Client: How can a nanobody grip a largely helical surface where exposed tyrosines sit among acidic and basic side chains? It needs to cover the rings without leaving charges stranded. My target is the HTH-type transcriptional regulator SarZ, from Eubacteriales.

Target sequence: MNTDALKLENQLCFPLYACAKEVVRKYKPFLDEIGITYTQYITMMVLWEHRSINVKTLGEYLYLDSGTLTPLLKKLEGMGLIKRRRLETDERNVIVDLTEQGEKLKLDAVGIPEKIGACISLEEEEAKTLYRILYKILKQ

Starting nanobody: QVQLQESGGGLVQPGGSLRLSCAASGDIDDYISLGWYRQSPGKQRELVATIAFHGRKSHVYSVKGRFTISRENAKNAWYLQMNSLKPEDTGVYYCHAVDFLGRQSWGQGTQVTVSS

Predicted complex (target, then binder):
């Protein structure tokens, strides 16, 4: 019986897991300066782009279920960065709105993508290939 | 740098429809994101819709259900179908593309006017 498939160095999934953790760790010194966590940061990125979005769609964009999203949004609302409201025409729809304070935070965050890019340097074709592979995996 | 050219703008009555097209000089498969922005008189340019490289479409709340972004790789183009147009949709519409290194390209803009 060949057990070489059980060796850690022979696993493709392990470096994917390790890289995901390392990428989040590399963000920490930059995000600590603006007072938010990585999951708060990716949530704010969606809101900086959309300004207003329903919670279901936000969860789809972030690959997060409601059990993770609800406490995350409650924290962001407590920080004054977002507000939640129900639609008058459909009470099942919770809308997340960017606040003025949340908009101002964007200015503090604008340099972070460049700083992370310097830490995780990829050529353009490598970046395109990695993006395709990652989203192929996420769709399965 | 890719060159982007919008077409399909014009004058339309409230409730009408328009279809904007963006033609790219380069291969649109080289972009992580393709999109449409608009700028109303006296306001800042704002996002309208995007389509990601892997196919996910995103529309801002004010146009959801009325506007639809789509892409056609064979024609190297993407589109914004605008239905149920309102006067507040009036503005200059720009197509927008972001490559896999984050570099942005913008079209010249096409005027959309919704007025009786």
């Amino acid at each position: 019986m060949n057990t070489d498939a059980l060796k850690l160095e022979n696993q493709l999934c392990f470096p994917l897991y390790a890289c995901a953790k390392e990428v989040v760790r590399k963000y920490k010194p930059f995000l600590d300066e603006i007072g938010i966590t990585y999951t708060q940061y990716i949530t704010m990125m969606v809101l900086w782009e959309h300004r207003s979005i329903n919670v279901k769609t936000l969860g789809e964009y972030l690959y997060l279920d409601s059990g993770t999203l609800t406490p995350l949004l409650k924290k962001l609302e407590g920080m004054g960065l977002i507000k939640r409201r129900r639609l008058e025409t459909d009470e099942r729809n919770v809308i997340v709105d960017l606040t003025e304070q949340g908009e101002k935070l964007k200015l503090d965050a604008v340099g972070i993508p460049e700083k992370i890019g310097a830490c995780i340097s990829l050529e353009e074709e490598e970046a395109k290939t990695l993006y395709r592979i990652l989203y192929k995996i996420l769709k399965q | 740098q890719v060159q982007l050219q919008e077409s399909g703008g014009g004058l339309v009555q409230p409730g009408g429809s328009l279809r904007l097209s963006c033609a790219a000089s380069g291969d649109i498969d080289d972009y992580i994101s393709l999109g449409w922005y608009r700028q109303s008189p006296g306001k800042q340019r704002e996002l309208v819709a995007t389509i990601a490289f892997h196919g996910r479409k995103s529309h801002v709340y004010s146009v959801k259900g009325r506007f639809t972004i789509s892409r056609e790789n064979a024609k190297n183009a993407w589109y914004l179908q605008m239905n149920s147009l309102k006067p507040e949709d009036t503005g200059v519409y720009y197509c927008h593309a972001v490559d896999f290194l984050g570099r942005q390209s913008w079209g010249q803009g096409t005027q959309v006017t919704v007025s009786s």

Consultant: The structures and binding effects discussed here are all computed, and none is measured. Numbering is sequential along each chain, with no antibody scheme. Initially, all three of the binder's CDR loops meet a helical stretch of the target running from Glu124 to Lys139, and CDR2 also reaches a patch around target His50 and Tyr61. Each round mutates the baseline, meaning the best design so far.

Client: What happens with Asp29→Ile in CDR1 and Phe100→Trp in CDR3?

Consultant: The pair is predicted to weaken binding greatly. In the baseline, Asp29 makes a backbone hydrogen bond with target Lys128, and Phe100 rests against target Ala127, Lys128 and Tyr131. The variant has no reliable pose, so lost charge and added bulk are only possible causes.

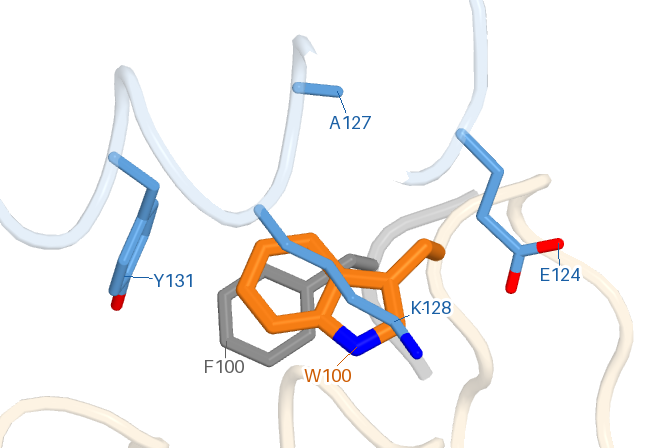
Phe100→Trp beside target Glu124, Ala127, Lys128 and Tyr131, with the old side chain gray, the new one orange and target residues blue. These views use one predicted model apiece and draw its polar contacts as dashes; the text counts only contacts that most of the models share.

Client: And Phe53→Leu in CDR2 with Asp99→Glu in CDR3?

Consultant: These are predicted to weaken binding. Phe53 lies against target Lys128, Tyr131 and Arg132, while Asp99 sits near the similarly charged target Glu124. Leucine gives up a flat ring and glutamate extends the acid's reach, but the new contacts are too uncertain to blame either.

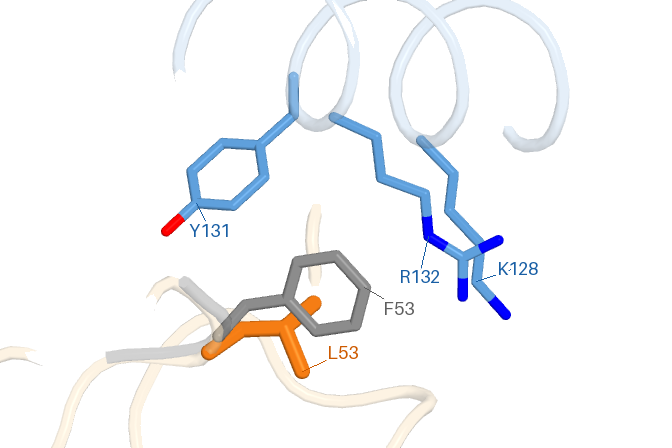
Phe53→Leu with target Lys128, Tyr131 and Arg132.

Client: What about Phe53→Ile together with Phe100→Trp?

Consultant: Binding is predicted to weaken sharply, and no dependable arrangement emerges. Both original rings touch target Lys128 and Tyr131, so a branched chain on one side and a larger ring on the other may spoil a shared fit.

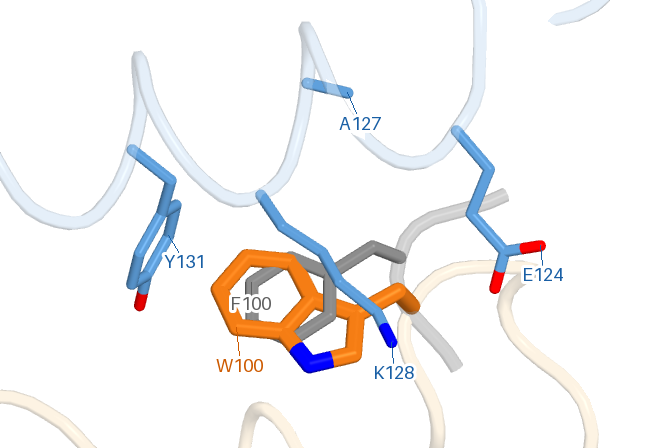
Phe100→Trp near target Glu124, Ala127, Lys128 and Tyr131.

Client: How do His54→Trp, Asp99→His and Leu101→Arg fare?

Consultant: The three are predicted to weaken binding severely. His54, in CDR2, contacts target Tyr131 and Tyr135, and its backbone hydrogen bonds to target Lys139. The two CDR3 mutations make the loop more positive near target Glu124, which sounds attractive, yet the model cannot place this variant with confidence.

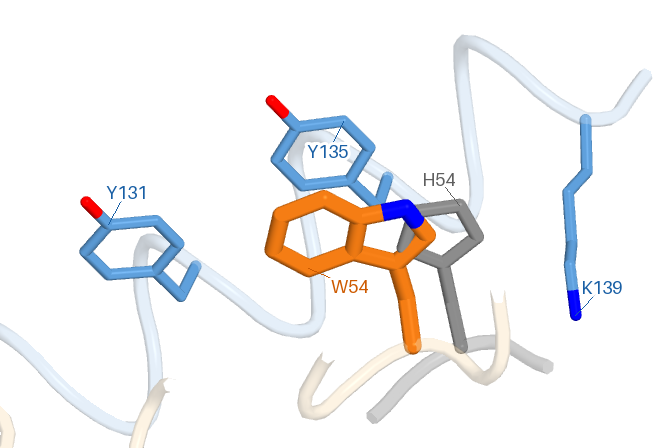
His54→Trp with target Tyr131, Tyr135 and Lys139.

Client: What does Leu101→Arg do alone?

Consultant: It is predicted to weaken binding, and the pose becomes uncertain. Leu101 leans on target Glu124, which already forms a salt bridge with binder Arg103. Perhaps nonpolar contact is more useful there than a second positive charge.

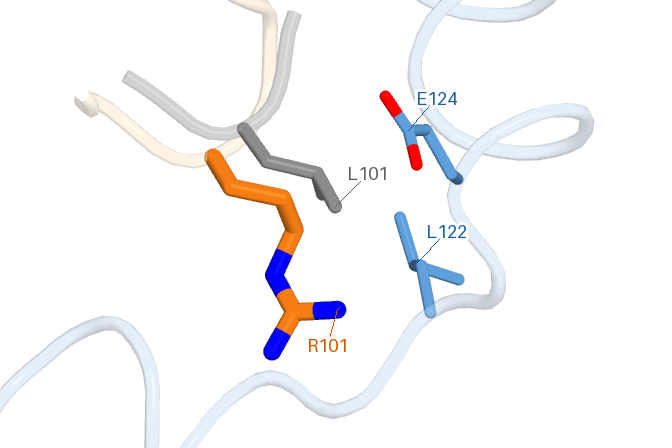
Leu101→Arg near target Leu122 and Glu124.

Client: Suppose we take Ile32→Trp in CDR1 and Ala52→Leu in CDR2?

Consultant: That is predicted to weaken binding substantially. Ile32 sits against target Tyr131, which Ala52 only grazes. Enlarging both might crowd the tyrosine, though there is no trustworthy pose to confirm it.

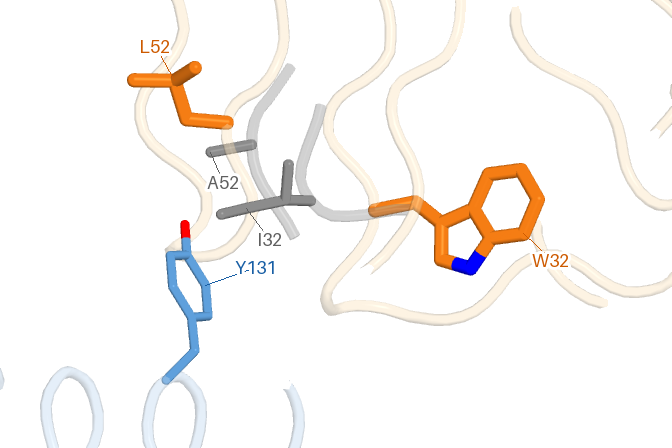
Ala52→Leu and Ile32→Trp near target Tyr131, with the variant laid onto the earlier design's pose.

Client: And Asp29→Asn, Asp30→Ala and Phe100→Val?

Consultant: Together they are predicted to weaken binding greatly. Alanine cannot keep Asp30's salt bridge with target Lys128, asparagine removes the neighboring charge, and valine offers less surface than the Phe100 ring. With the pose unresolved, their shares of the loss are unknown.

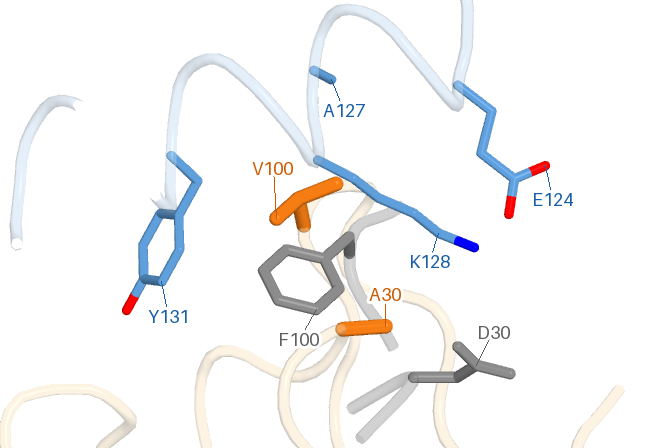
Phe100→Val and Asp30→Ala with target Glu124, Ala127, Lys128 and Tyr131.

Client: What comes of Phe53→Gln and Ser58→Gly, both in CDR2?

Consultant: They are predicted to leave binding about the same, so the baseline stays. Gln53 still touches target Tyr131, but no longer Lys128 or Arg132. Gly58 gives up serine's hydrogen bonds to target His50 and Tyr61, and binder Asp29 loses its backbone bond to target Lys128. Either these contacts matter little or something offsets their loss.

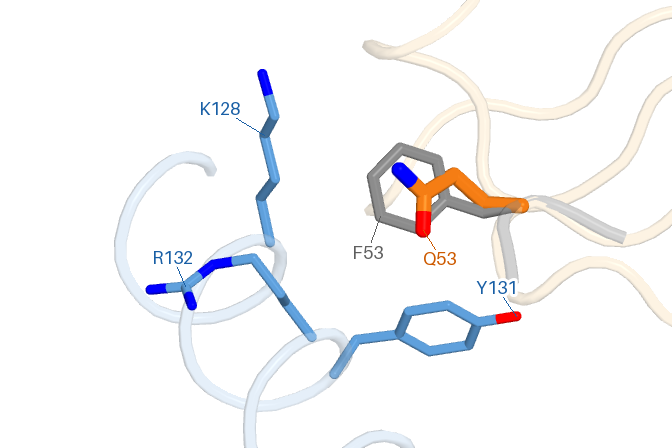
Phe53→Gln beside target Lys128, Tyr131 and Arg132.

Client: How about Phe53→His?

Consultant: This mutation is predicted to strengthen binding and becomes the baseline. Of phenylalanine's three target partners, histidine keeps only Tyr131, while binder Asp29 gains a salt bridge with target Lys128. A smaller, polar ring plausibly suits this charged neighborhood and leaves the lysine freer to pair.

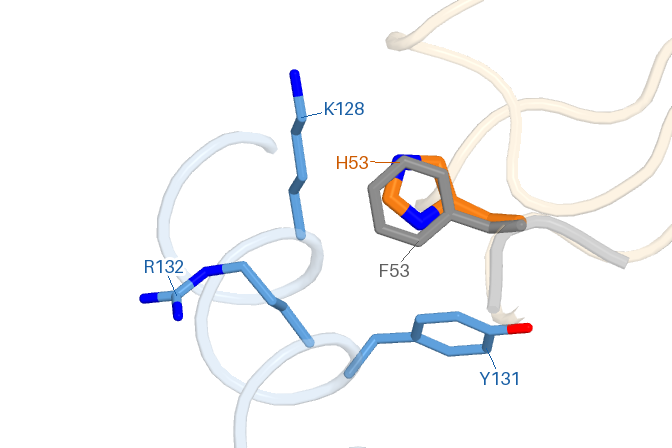
Phe53→His beside target Lys128, Tyr131 and Arg132.

Client: What is the effect of Asp99→Ser?

Consultant: It is predicted to weaken binding. Serine replaces a like-charge encounter with a hydrogen bond to target Glu124, which looks favorable, so the contacts do not explain the result. Aspartate might help shape CDR3.

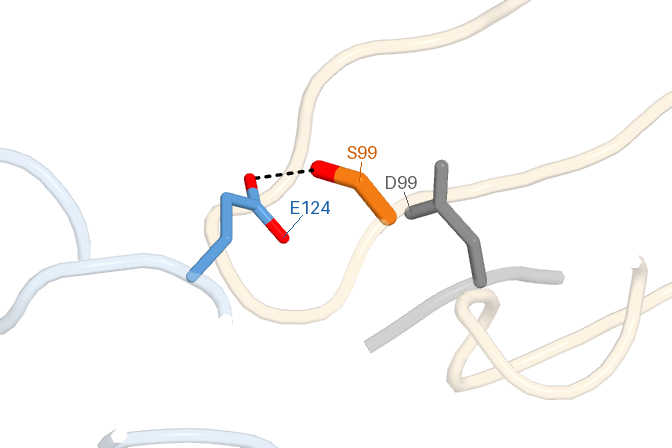
Asp99→Ser with target Glu124.

Client: And Thr50→Tyr and Ala52→Arg in CDR2, with Gly102→Phe in CDR3?

Consultant: This set is predicted to strengthen binding, and all three enter the baseline. Where threonine hardly reaches target Glu49, Tyr50 lies against target Glu49 and His50 and hydrogen bonds to the histidine, which binder Ser58 no longer does. Arg52 trades alanine's faint contact with target Tyr131 for a salt bridge with target Glu49. Position 102 has no consistent contact before or after. Longer side chains appear to engage this patch better, but no single mutation can be credited.

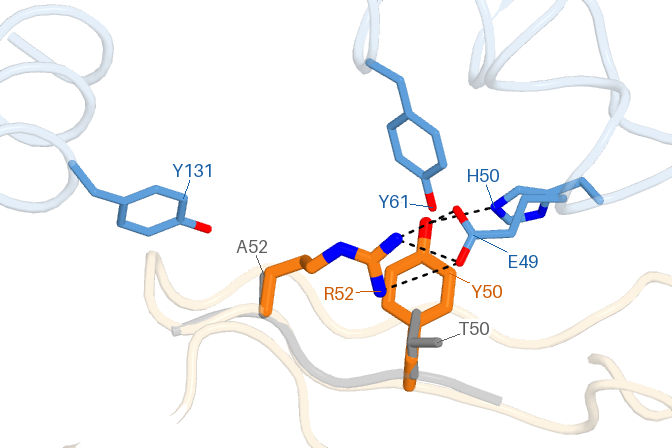
Thr50→Tyr and Ala52→Arg with target Glu49, His50, Tyr61 and Tyr131.

Client: What about Asp29→Gln, Ile32→Trp and Tyr50→His?

Consultant: They are predicted to weaken binding markedly, with no credible pose. Glutamine cannot keep the salt bridge to target Lys128, tryptophan adds bulk beside target Tyr131, and histidine lacks tyrosine's reach toward target Glu49 and His50. Any of these could contribute.

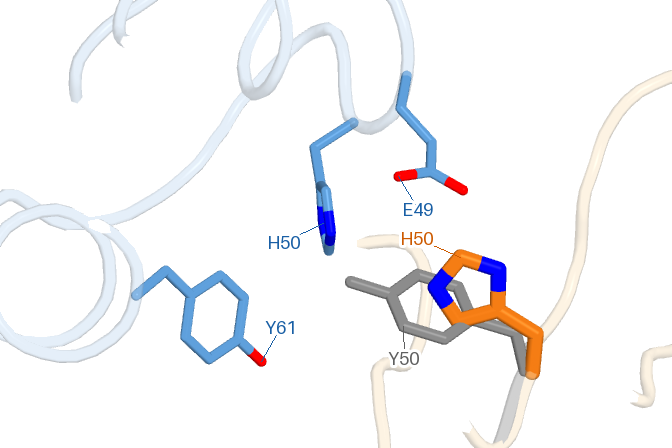
Tyr50→His near target Glu49, His50 and Tyr61, with the variant laid onto the earlier design's pose.

Client: How does the binder respond to Asp30→Arg and Arg52→Thr?

Consultant: The pair is predicted to weaken binding greatly. Arg30 pairs with target Glu124, but the salt bridges to target Lys128 from position 30 and to target Glu49 from position 52 disappear. Thr52 merely brushes target Tyr131. Binder Tyr50 also loses target His50, and Asp29 loses its backbone bond. New hydrogen bonds from binder His54 and Ser58 apparently cannot compensate.

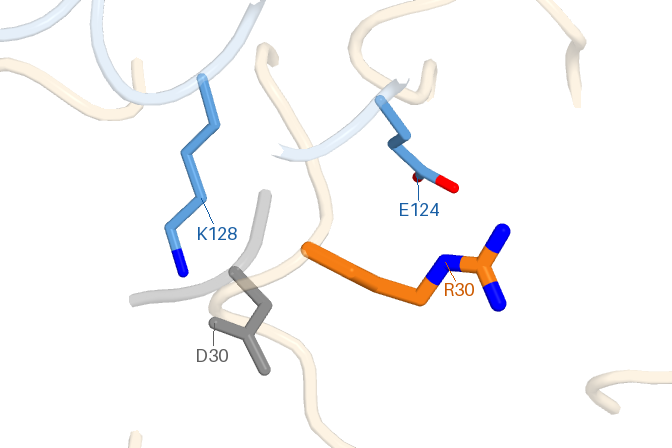
Asp30→Arg with target Glu124 and Lys128.

Client: And Ser58→Ala with His59→Gln, in CDR2?

Consultant: These are predicted to strengthen binding, and both are carried forward. Alanine gives up serine's hydrogen bond and close contact with target Tyr61, only skimming it and target His50. Gln59 just reaches target His50, where the old histidine has no stable partner. Such sparse contacts leave the gain unexplained.

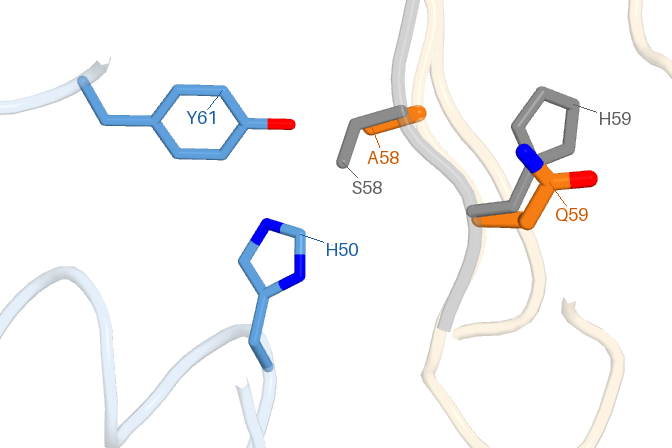
Ser58→Ala and His59→Gln near target His50 and Tyr61.

Client: What does His54→Phe do?

Consultant: It is predicted to weaken binding sharply. Phenylalanine keeps the contact with target Tyr135 and the backbone bond to target Lys139, but loses target Tyr131. Binder Asp29 also loses both its links to target Lys128. Histidine's size or polarity may hold the loops in register, which would fit the earlier tryptophan variant too.

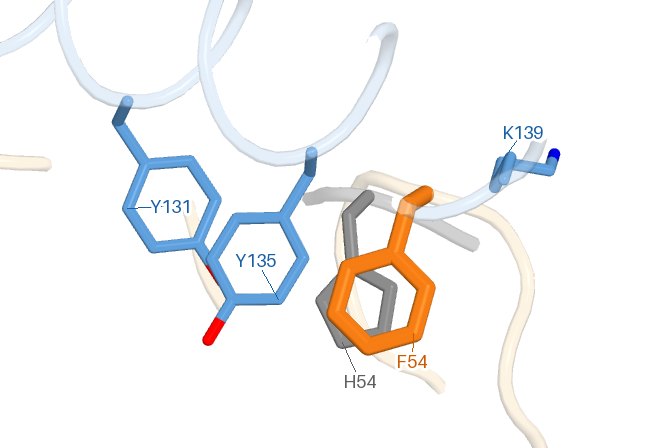
His54→Phe with target Tyr131, Tyr135 and Lys139.

Client: How about His53→Met with Phe100→Trp?

Consultant: Binding is predicted to weaken. Methionine still touches target Tyr131, and tryptophan keeps target Lys128 and Tyr131 while exchanging Ala127 for Glu124. Binder Asp29 again loses both links to the lysine. The pair may shift CDR1, though neither mutation is isolated.

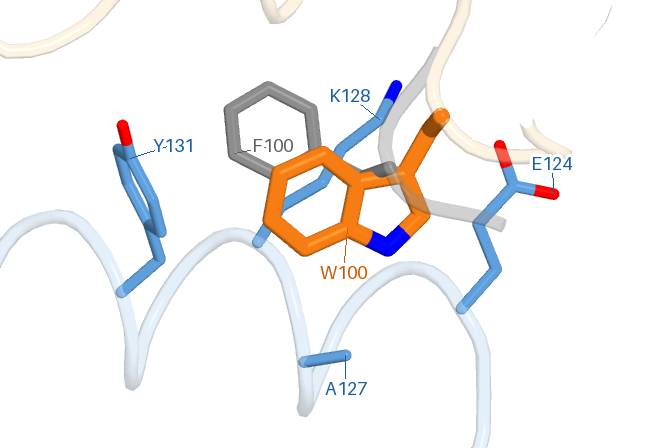
Phe100→Trp with target Glu124, Ala127, Lys128 and Tyr131.

Client: What follows from Arg56→Val, Ala58→Tyr and Arg103→Lys?

Consultant: This combination is predicted to weaken binding severely, and its pose is unreliable. Arg56 lies along target Tyr61, which valine may not reach, and tyrosine adds bulk where Ala58 scarcely meets the target. Lysine retains Arg103's charge but may pair differently with target Glu124.

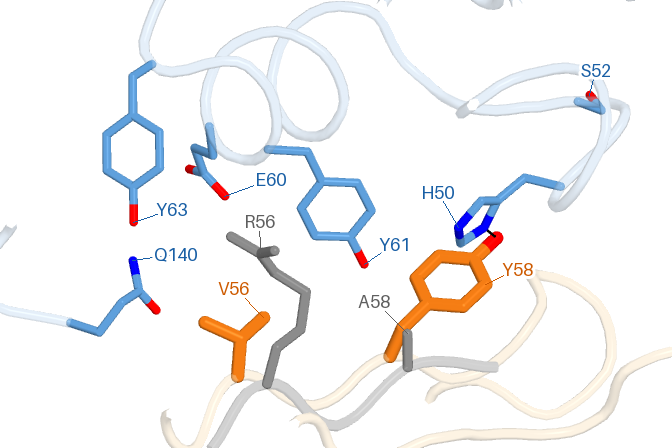
Ala58→Tyr and Arg56→Val with target His50, Ser52, Glu60, Tyr61 and Tyr63.

Client: And Asp29→Ser with Arg103→Pro?

Consultant: They are predicted to weaken binding greatly. In this baseline, Asp29 forms salt bridges with target Lys128 and Arg132, and Arg103 with target Glu124. Neither replacement carries a charge, and proline may also distort CDR3, but no convincing pose shows which matters more.

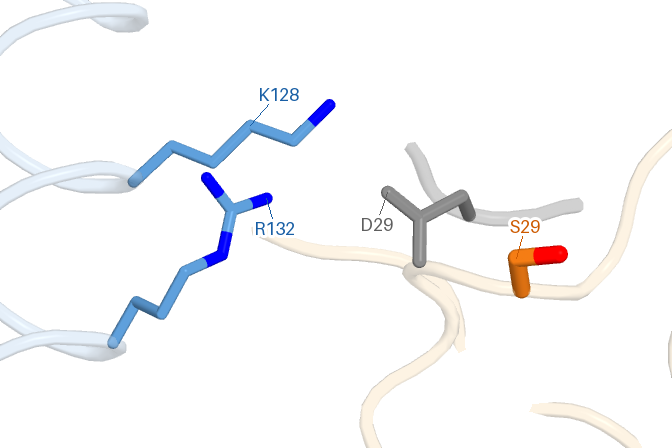
Asp29→Ser near target Lys128 and Arg132.

Client: Which design is best overall?

Consultant: The one combining Thr50→Tyr, Ala52→Arg, Phe53→His, Ser58→Ala, His59→Gln and Gly102→Phe. It is predicted to bind far more strongly than the starting nanobody, and its interface is modelled with confidence.

Final sequence: QVQLQESGGGLVQPGGSLRLSCAASGDIDDYISLGWYRQSPGKQRELVAYIRHHGRKAQVYSVKGRFTISRENAKNAWYLQMNSLKPEDTGVYYCHAVDFLFRQSWGQGTQVTVSS

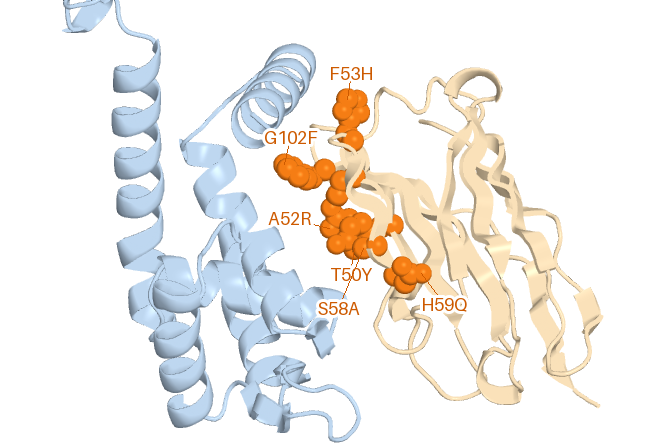
The whole final complex, with the target pale blue, the binder pale orange and side chains that differ from the start as orange spheres.

Client: So what does this target want from a binder?

Consultant: The predictions favor moderately sized side chains around target Tyr131, supplied by binder Ile32, His53, His54 and Phe100. The two histidines have the clearest support, since each beats phenylalanine in a single mutation. Around that center, they favor matched charges: binder Asp29 and Asp30 for target Lys128, Asp29 also for target Arg132, and binder Arg103 for target Glu124, with Leu101 alongside.

At the other patch, they favor binder Tyr50 and Arg52 reaching target Glu49 and His50, with a small residue at binder position 58. Binder Arg56 covers target Tyr61, while in the framework, Leu47 meets target Glu49 and the binder's own Tyr61 meets target Ser52 and Ile95.

They argue against tryptophan at binder positions 32, 54 and 100, aliphatic replacements at 53, and removal of the CDR1 acids, although all that evidence comes from combined mutations. Avoid assuming, too, that every nearby charge needs a new partner: Leu101→Arg and Asp99→Ser both look sensible beside target Glu124, and each alone is predicted to weaken binding.